Fitting an antibody to a polar site on endopeptidase p60

How does an antibody grip a surface that water already suits so well? Our site, on the probable endopeptidase p60 from Clavibacter sp., mixes charged and small polar side chains with a few aromatic rings, and a binder has to make up for the hydrogen bonds to water that it displaces.

Here is the target: MAFAKKQVLARKPYVWGDEGPNTFDCSGLVYAAYRSAGLGWPNWDRLNSSLYFSYTKHVPLSQLEPGDLLFYSYKGTVNTIHHISIYAGNGMMWEANSKDKGLLFSNIYSVKGLMPYGGRV

And here is the starting antibody Fv: VH: EVQLVQSGAEVKKPGDSLKISCKGSGYTFTDYWIGWVRQKPGKGLEWMGIIRPSDSKTRYSPSSLGQVSISVDKSISTAYLQWSSLKASDTAMYYCARLSRIDDSSDNNYYYDYWGQGTLVTVSS VL: QSVLTQPPSVSAAPGQKVTISCSGSNSILGLFLVSWYQQLPETAPKLLIYEDDERPSGIPDRFSGSKSGTSATLGITGLQTGDEADYYCGTPDNKPTGRVFGTGTKVTVL

Here is the predicted structure of the unmutated complex.
Amino acid sequence: MAFAKKQVLARKPYVWGDEGPNTFDCSGLVYAAYRSAGLGWPNWDRLNSSLYFSYTKHVPLSQLEPGDLLFYSYKGTVNTIHHISIYAGNGMMWEANSKDKGLLFSNIYSVKGLMPYGGRV
Amino acid sequence: EVQLVQSGAEVKKPGDSLKISCKGSGYTFTDYWIGWVRQKPGKGLEWMGIIRPSDSKTRYSPSSLGQVSISVDKSISTAYLQWSSLKASDTAMYYCARLSRIDDSSDNNYYYDYWGQGTLVTVSS
Amino acid sequence: QSVLTQPPSVSAAPGQKVTISCSGSNSILGLFLVSWYQQLPETAPKLLIYEDDERPSGIPDRFSGSKSGTSATLGITGLQTGDEADYYCGTPDNKPTGRVFGTGTKVTVL
């Protein structure tokens, strides 16, 4: 979480396909944040949002803890997941949103299609 | 009209170097990644790698890594596929293709919307 | 590694329907949307279906895509001699920007 906060405060840009150190996409920020903390699985690898959903323990939104992953889906299905973020606590998240909006600290409902389960690494 | 125009067919010998090209037109070249796809005679499509033209960021398939080089000259809207030493097993049709996404923010779903006409590379002793 | 398997060939008479299956060696079809590509003889591949079942402009509605669990299907109704081609399914790979293609299916019009 500290890594993601630092990148948001530094106003690092969103660039599709990037995982740092200077530019990030949504899943790239997740990759970099967990890698910087020495967290994640053995061989923690750069994945996209659907794969992170597949490999994490699913947690109801009522049981989220800071550091858990949030997922957003066009149709509520794994294969239509389009966005991923890091839960910050208190209904807030760190995210690499889009080219136009950049990296943000935002409300978890500010992106369409919040899935009813988060992911615990 | 989006077009990807590739360089002409090549007949080479094992050990020769080769650089083939893919020129994009009808769109902003730096807005889309360009992928390379190989098709050996009588076989299916095999993804080789991809490049982001704006800064030349590349990714390769495991079979292509260290075997070919993907590059771009964005000033002339052209991507390249290059071998330093061809092998007979490199005989194939090579396609470039433009990567499209569902939207600019989605990391998960993408596909190739426009393809070049192909460059036949024949490597024989 | 991910593999998308298709039947090597299918055939039917003009006017009939063919279906082409695409199955994954793991959960890949549950994780990603499928695209389909048509490769007419001696031509480049062309996008036929994206997002499992969407058609680009200019693709007639006799081409359809569907997906159920671990299997995707391309349907061609009203088969014409001009549909004789190789057909490939494809998905994103486990590495961002990567691509997996199916093994390919030759459609023969009898």
């Amino acid at each position: 979480m500290a890594f993601a906060k630092k990148q948001v405060l530094a106003r690092k840009p969103y660039v599709w396909g990037d995982e740092g150190p200077n530019t990030f996409d949504c899943s790239g920020l997740v990759y970099a944040a967990y890698r910087s903390a020495g967290l994640g699985w053995p061989n923690w690898d750069r994945l996209n949002s659907s794969l992170y959903f597949s490999y994490t323990k699913h947690v109801p939104l009522s049981q989220l803890e800071p550091g858990d992953l949030l997922f957003y889906s066009y149709k509520g299905t794994v294969n239509t997941i389009h966005h991923i973020s890091i839960y910050a606590g208190n209904g807030m998240m760190w995210e690499a949103n889009s080219k136009d909006k950049g990296l943000l600290f935002s409300n978890i409902y500010s992106v369409k299609g919040l899935m009813p389960y988060g992911g615990r690494v | 009209e989006v077009q990807l125009v590739q360089s002409g067919a090549e007949v080479k010998k094992p050990g020769d170097s080769l650089k083939i090209s893919c020129k994009g037109s009808g769109y902003t070249f730096t807005d889309y990644w360009i992928g390379w796809v190989r098709q050996k005679p009588g076989k299916g499509l095999e993804w080789m790698g991809i490049i982001r033209p704006s800064d030349s960021k590349t990714r390769y398939s495991p079979s292509s890594l260290g075997q070919v080089s993907i590059s771009v000259d964005k000033s002339i809207s052209t991507a390249y596929l290059q071998w330093s030493s061809l092998k007979a097993s490199d005989t194939a049709m090579y396609y470039c293709a433009r990567l499209s996404r569902i939207d600019d923010s989605s990391d998960n779903n993408y596909y190739y919307d426009y393809w070049g006409q192909g460059t036949l590379v024949t490597v024989s002793s | 590694q991910s593999v998308l398997t298709q039947p090597p060939s299918v055939s039917a008479a003009p006017g009939q329907k063919v279906t082409i299956s695409c199955s994954g060696s793991n959960s890949i079809l549950g994780l990603f949307l499928v695209s389909w590509y048509q490769q007419l003889p001696e031509t480049a591949p062309k996008l036929l279906i994206y997002e499992d079942d969407e058609r680009p402009s200019g693709i007639p509605d006799r081409f359809s895509g569907s997906k159920s669990g671990t299997s995707a299907t391309l349907g061609i109704t009203g088969l014409q001699t001009g549909d004789e081609a190789d057909y490939y399914c494809g998905t994103p790979d486990n590495k961002p920007t990567g691509r997996v293609f199916g093994t390919g299916t030759k459609v023969t019009v009898l």

Every structure and binding effect that follows was computed, not measured, and may be mistaken. Antibody residues carry H: or L: for the heavy or light chain, and target residues have no prefix. Numbering is sequential along each chain.

The first variant combined H:R52N, H:D103S and H:D104W. H:Arg52 had formed a salt bridge with Asp18 and a hydrogen bond to the Trp16 backbone, H:Asp103 had bonded to Tyr74, and H:Asp104 had grazed Tyr14 and Trp16. Predicted binding was greatly reduced, and no reliable bound structure emerged. The missing salt bridge may have mattered, but the edits could not be separated.

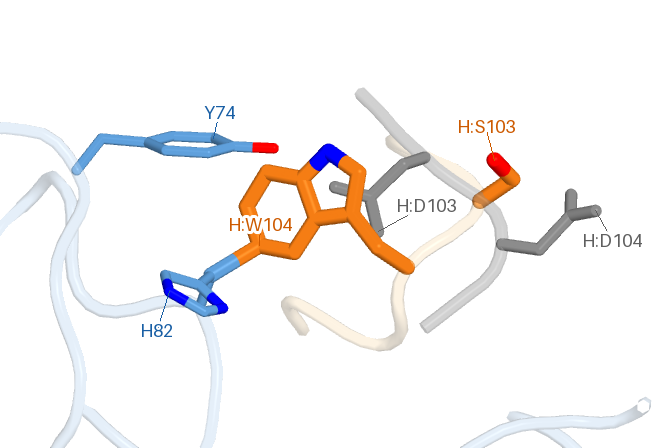
H:D104W and H:D103S with Tyr74 and His82, showing old side chains in gray, new ones in orange and target residues in blue. These views use one predicted model apiece and draw its polar contacts as dashes; the text goes by what most predictions agree on, which may be fewer bonds.

Next, H:K57D replaced a lysine that paired with Asp18 and Glu19 and bonded to the Gly17 backbone. This variant was predicted to bind far more weakly and could not be placed with confidence. A carboxylate facing two acidic residues was probably repelled.

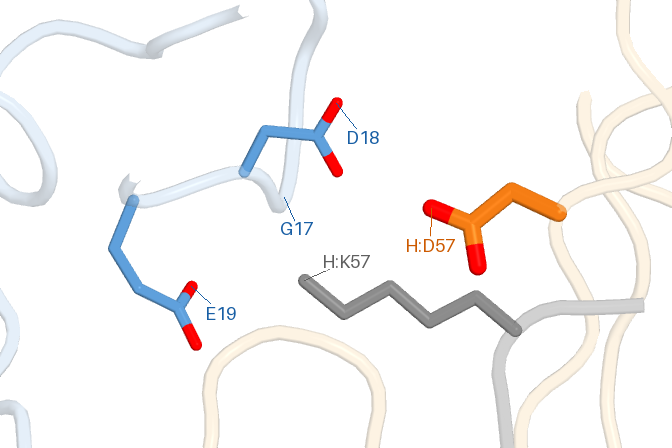
H:K57D with Gly17, Asp18 and Glu19.

Then came H:D104P, H:S105N and L:G30N. H:Asp104 had lain at the fringe, H:Ser105 had touched Ser98 and bonded through its backbone to Tyr14, and L:Gly30 had brushed Val78 and Asn79. Predicted affinity was higher, and this became the working design. The contacts were essentially the same and did not explain the gain, though proline may have stiffened the loop.

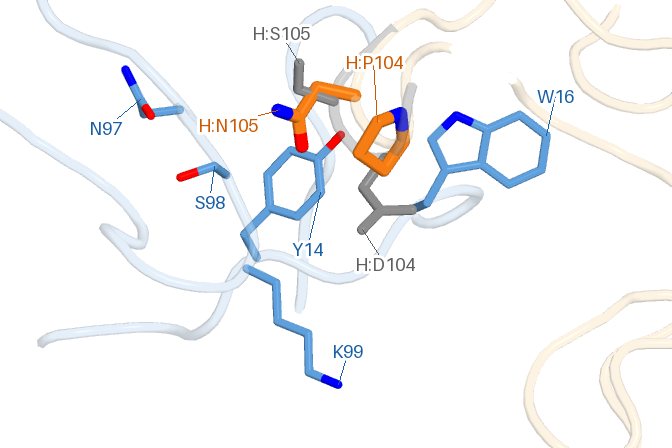
H:S105N and H:D104P with Tyr14, Trp16, Ser98 and Lys99.

L:N30D put a charge where the new asparagine skimmed Val78 and Asn79. Predicted binding was about unchanged, so asparagine stayed. Aspartate made a backbone-to-backbone hydrogen bond with Asn79, apparently worth little overall.

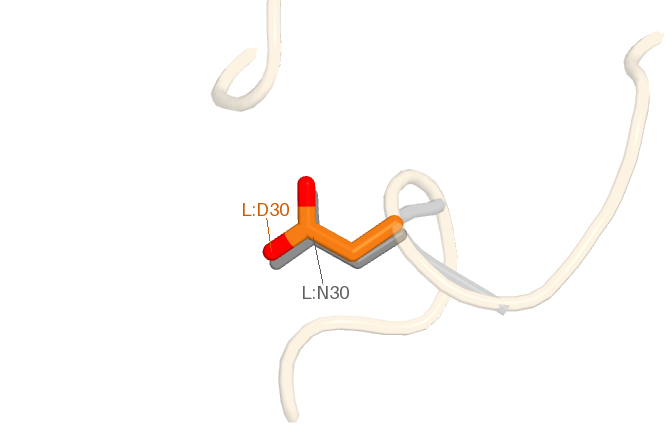
The edit L:N30D.

With L:P96F, an aromatic ring replaced a proline resting against Arg46. The variant came out ahead in the prediction and was carried forward. Phenylalanine reached Trp16, Gly17 and Asn48 as well as Arg46, while H:Asp107 and H:Asn108 gained hydrogen bonds to the target. The larger side chain likely filled space that proline had left open.

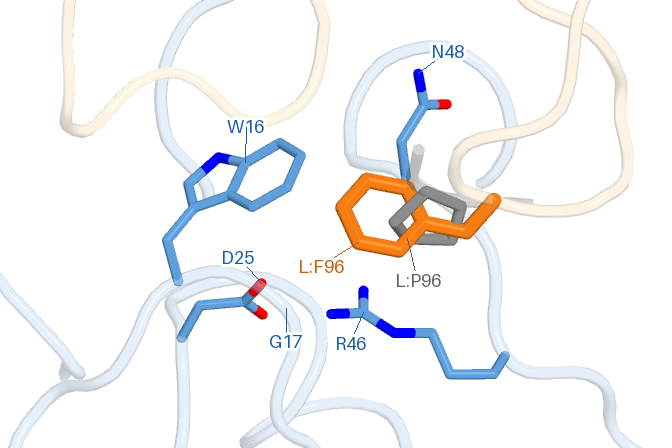
L:P96F with Trp16, Gly17, Arg46 and Asn48.

Another variant joined H:R52S, H:P104A, H:N108G and L:F32L. H:Arg52 had held Asp18 and Trp16, H:Pro104 had made only glancing contact, H:Asn108 had bonded to Asn48, Ser50 and Asn79, and L:Phe32 had leaned on Leu51. The set was computed to be strongly unfavorable, with no dependable binding geometry. Shortening several contacting side chains plausibly removed too much support.

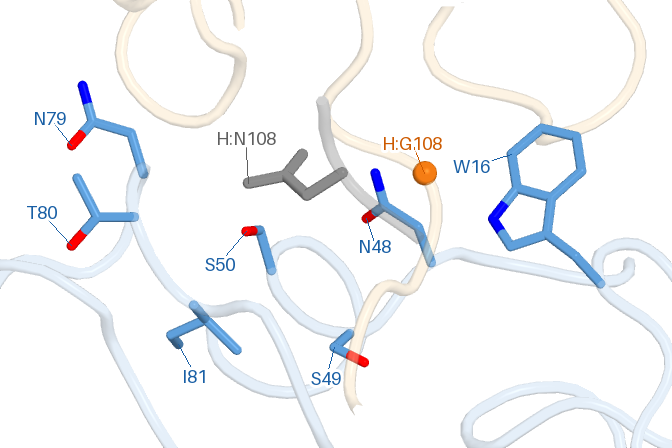
H:N108G with Asn48, Ser50, Asn79 and Ile81.

L:L31A trimmed a leucine that sat loosely by Ser50, Leu51, Ser54, Val78 and Asn79. Predicted affinity stayed about level, and the edit was set aside. Alanine nestled against Ser50 and Leu51, its backbone bonding to Ser50, and L:Phe32 reached Asn48. The closer fit may simply have offset the lost bulk.

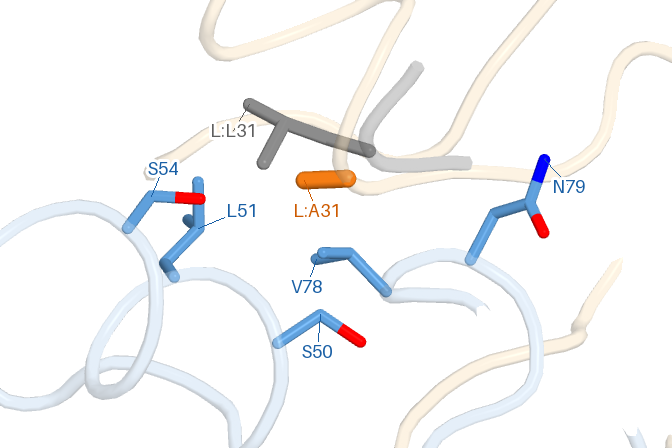
L:L31A with Ser50, Leu51 and Ser54.

H:N105Y was then tried with two reversions, L:N30G and L:F96P. H:Asn105 had contacted Tyr14 and Ser98, L:Asn30 by now shared a backbone hydrogen bond with Asn79, and L:Phe96 had spanned the patch between Trp16 and Asn48. This variant fell behind in the prediction. Tyrosine kept Ser98 but lost the Tyr14 bond, glycine lost the Asn79 bond, and proline touched only Arg46. Given the earlier single edit, removing phenylalanine probably contributed.

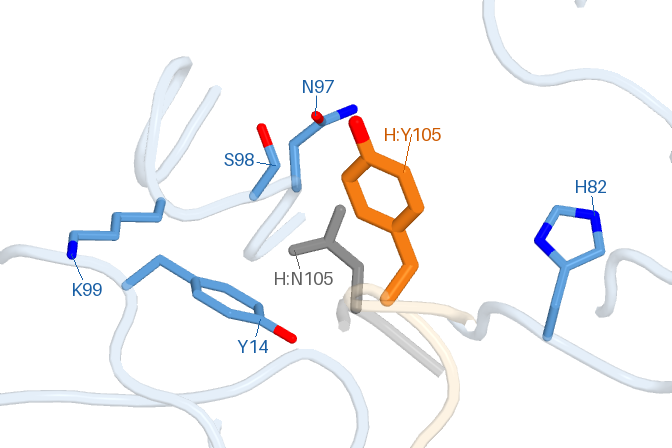
H:N105Y with Tyr14, Ser98 and Lys99.

L:L31A returned alongside H:S100M, H:R101L and L:R99Y. L:Leu31 had been loosely placed and H:Arg101 had lain against Trp16, while H:Ser100 and L:Arg99 had no lasting target contact. Predicted binding was improved, and all four edits entered the working design. H:Leu101 still met Trp16, the L:Ala31 backbone bonded to Ser50, and the other two stayed out of steady contact. H:Ser106 and H:Asn109 gained hydrogen bonds as H:Asn108 lost some. Leucine may suit the indole ring better than charged arginine does, but no single edit could take the credit, and alanine alone had been neutral.

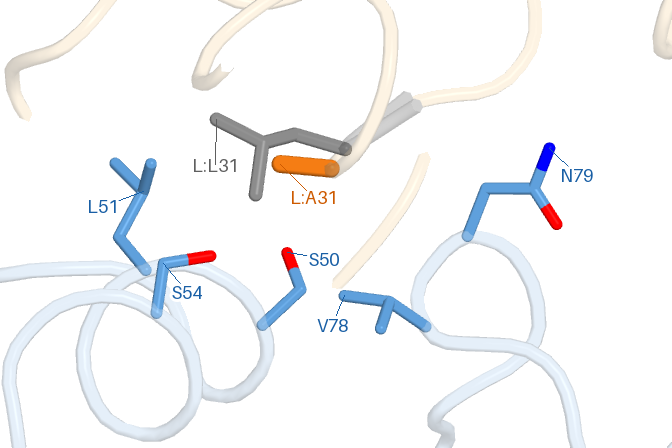
L:L31A with Ser50, Leu51, Val78 and Asn79.

The reversion H:N105S removed an asparagine that touched Tyr14 and Ser98 and now also bonded to the Lys99 backbone. Predicted affinity was lower. Serine kept only its backbone bond to Tyr14, which suggested that the longer amide was needed to reach across to Lys99.

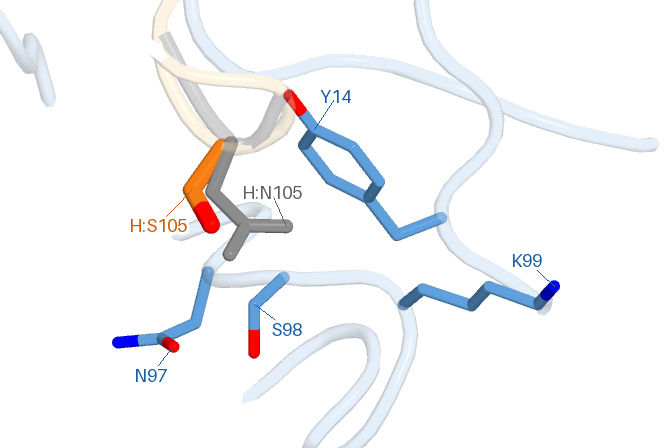
H:N105S with Tyr14, Ser98 and Lys99.

Next came H:D107E, L:L33I and L:F96Y. H:Asp107 had sat against Cys26 and bonded to Ser27, Asn48 and Ser49, L:Leu33 had touched Asn79, and L:Phe96 had covered Trp16, Gly17 and Arg46. The variant was predicted to bind much more weakly. Glutamate kept the serine bonds but pressed against Asp25, and isoleucine nearly lost Asn79. Tyrosine gained hydrogen bonds but left Trp16, and a salt bridge from L:Lys95 to Asp45 disappeared. Crowding two acids together was one possible cause.

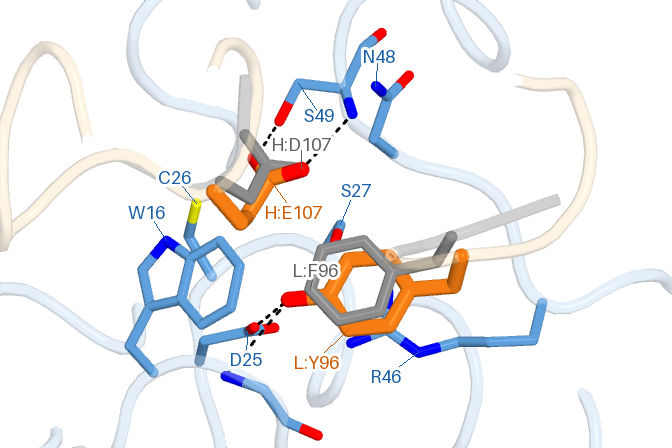
H:D107E and L:F96Y with Trp16, Asp25, Ser27, Arg46 and Ser49.

H:D103T, H:S106T, H:N109P and L:S27L were made together. The old heavy-chain residues had bonded, respectively, to Tyr74, to Trp16 and His82, and to Asn79, while L:Ser27 had grazed Leu51 and Tyr55. Predicted binding was sharply reduced. Leucine settled onto Leu51 and Tyr55 and the Tyr74 bond survived, but the bonds to the His82 and Asn79 backbones vanished, and H:Asp107 lay close to the like-charged Asp25. The heavy chain's third loop may have been distorted.

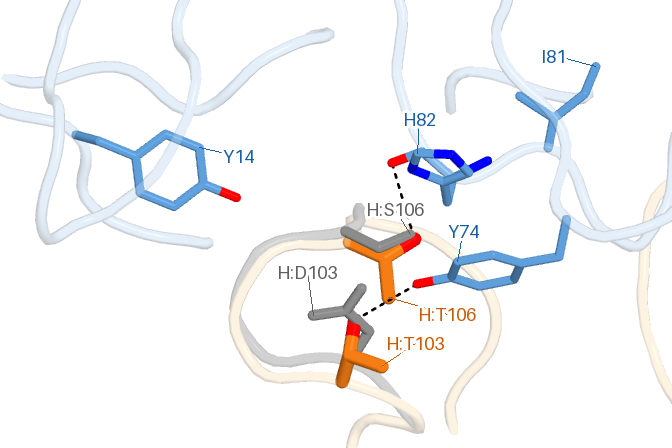
H:S106T and H:D103T with Tyr14, Tyr74, Ile81 and His82.

A further variant carried H:R59D, H:L99A, H:N105D and L:N30D. H:Arg59 had paired with Glu19 while lying near Arg46, H:Leu99 had touched Trp16, H:Asn105 had engaged Tyr14, Ser98 and Lys99, and L:Asn30 had been peripheral. It came out far behind in the prediction, without a trustworthy complex. Reversing the charge beside Glu19 and trimming the cover over Trp16 were both plausible costs.

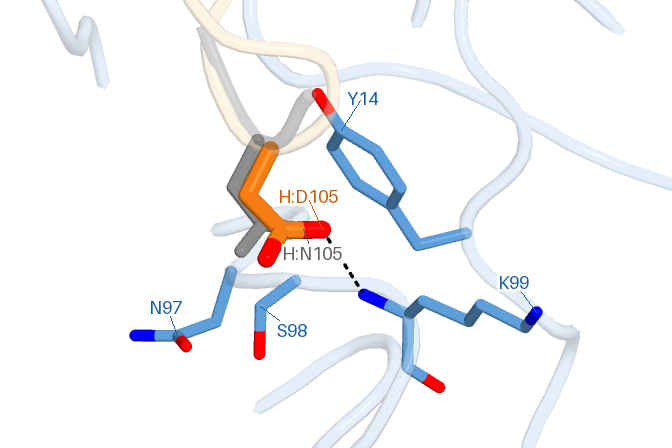
H:N105D with Tyr14, Asn97, Ser98 and Lys99.

H:K57N put a neutral amide in place of the lysine that held Gly17, Asp18 and Glu19. The edit was computed to be unfavorable. Asparagine only brushed Gly17 and Asp18, and both salt bridges were gone. The penalty was milder than with aspartate earlier, consistent with losing an attraction without adding a repulsion.

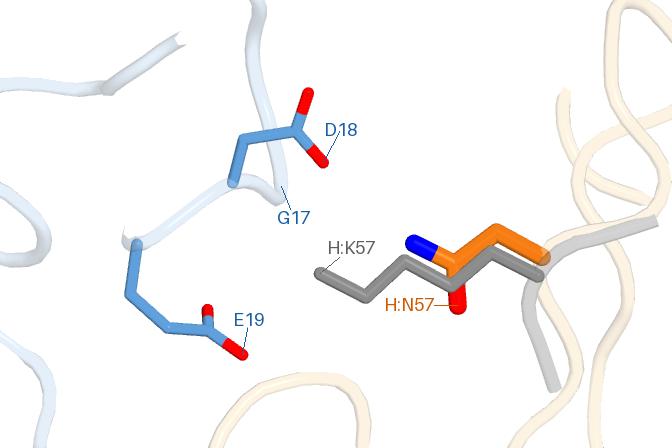
H:K57N with Gly17, Asp18 and Glu19.

H:D103Y was combined with L:N30D, L:F32I and L:F96T. H:Asp103 had bonded to Tyr74, L:Asn30 had skimmed the surface, L:Phe32 had rested on Asn48 and Leu51, and L:Phe96 on Trp16, Gly17 and Arg46. Predicted affinity was far lower, and the bound arrangement was too uncertain to read. Losing both phenylalanine rings may have undermined the light chain's packing.

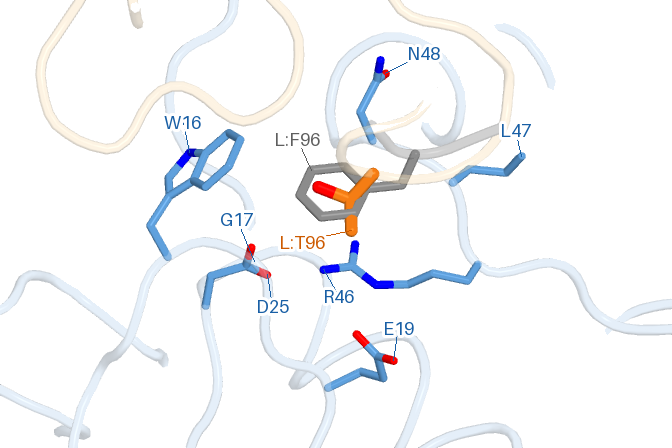
L:F96T with Trp16, Gly17, Arg46 and Asn48.

The best design therefore carried H:S100M, H:R101L, H:D104P, H:S105N, L:G30N, L:L31A, L:P96F and L:R99Y. It was predicted to bind far more tightly than the start, with moderate confidence in the modelled interface.

Here is its sequence: VH: EVQLVQSGAEVKKPGDSLKISCKGSGYTFTDYWIGWVRQKPGKGLEWMGIIRPSDSKTRYSPSSLGQVSISVDKSISTAYLQWSSLKASDTAMYYCARLMLIDPNSDNNYYYDYWGQGTLVTVSS VL: QSVLTQPPSVSAAPGQKVTISCSGSNSILNAFLVSWYQQLPETAPKLLIYEDDERPSGIPDRFSGSKSGTSATLGITGLQTGDEADYYCGTPDNKFTGYVFGTGTKVTVL

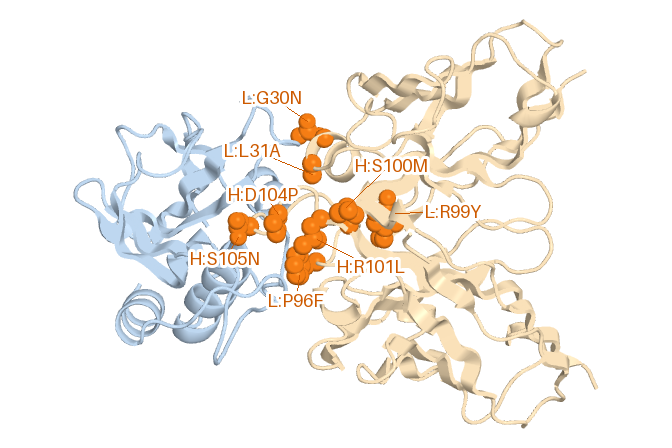
The whole final complex, with the target pale blue, the antibody pale orange and side chains that differ from the start as orange spheres.

So what did this target want? The predictions favored positive side chains facing Asp18 and Glu19, most clearly H:Lys57, accompanied by H:Arg52 and H:Arg59. They favored a nonpolar surround for Trp16, built from H:Trp33, H:Leu99, H:Leu101, H:Tyr110 and L:Phe96, the last supported by a single edit. They preferred asparagine to serine at H:105, next to the hydrogen-bonding run from H:Ser106 through H:Asp107 to H:Asn109, while L:30 and L:31 tolerated the single edits tried.

The clearest thing to avoid was giving up the positive charge at H:57. On the weaker evidence of combined edits, the predictions also argued against shortening H:Arg52, lengthening H:Asp107, reshaping its polar neighbors or stripping the rings from L:Phe32 and L:Phe96.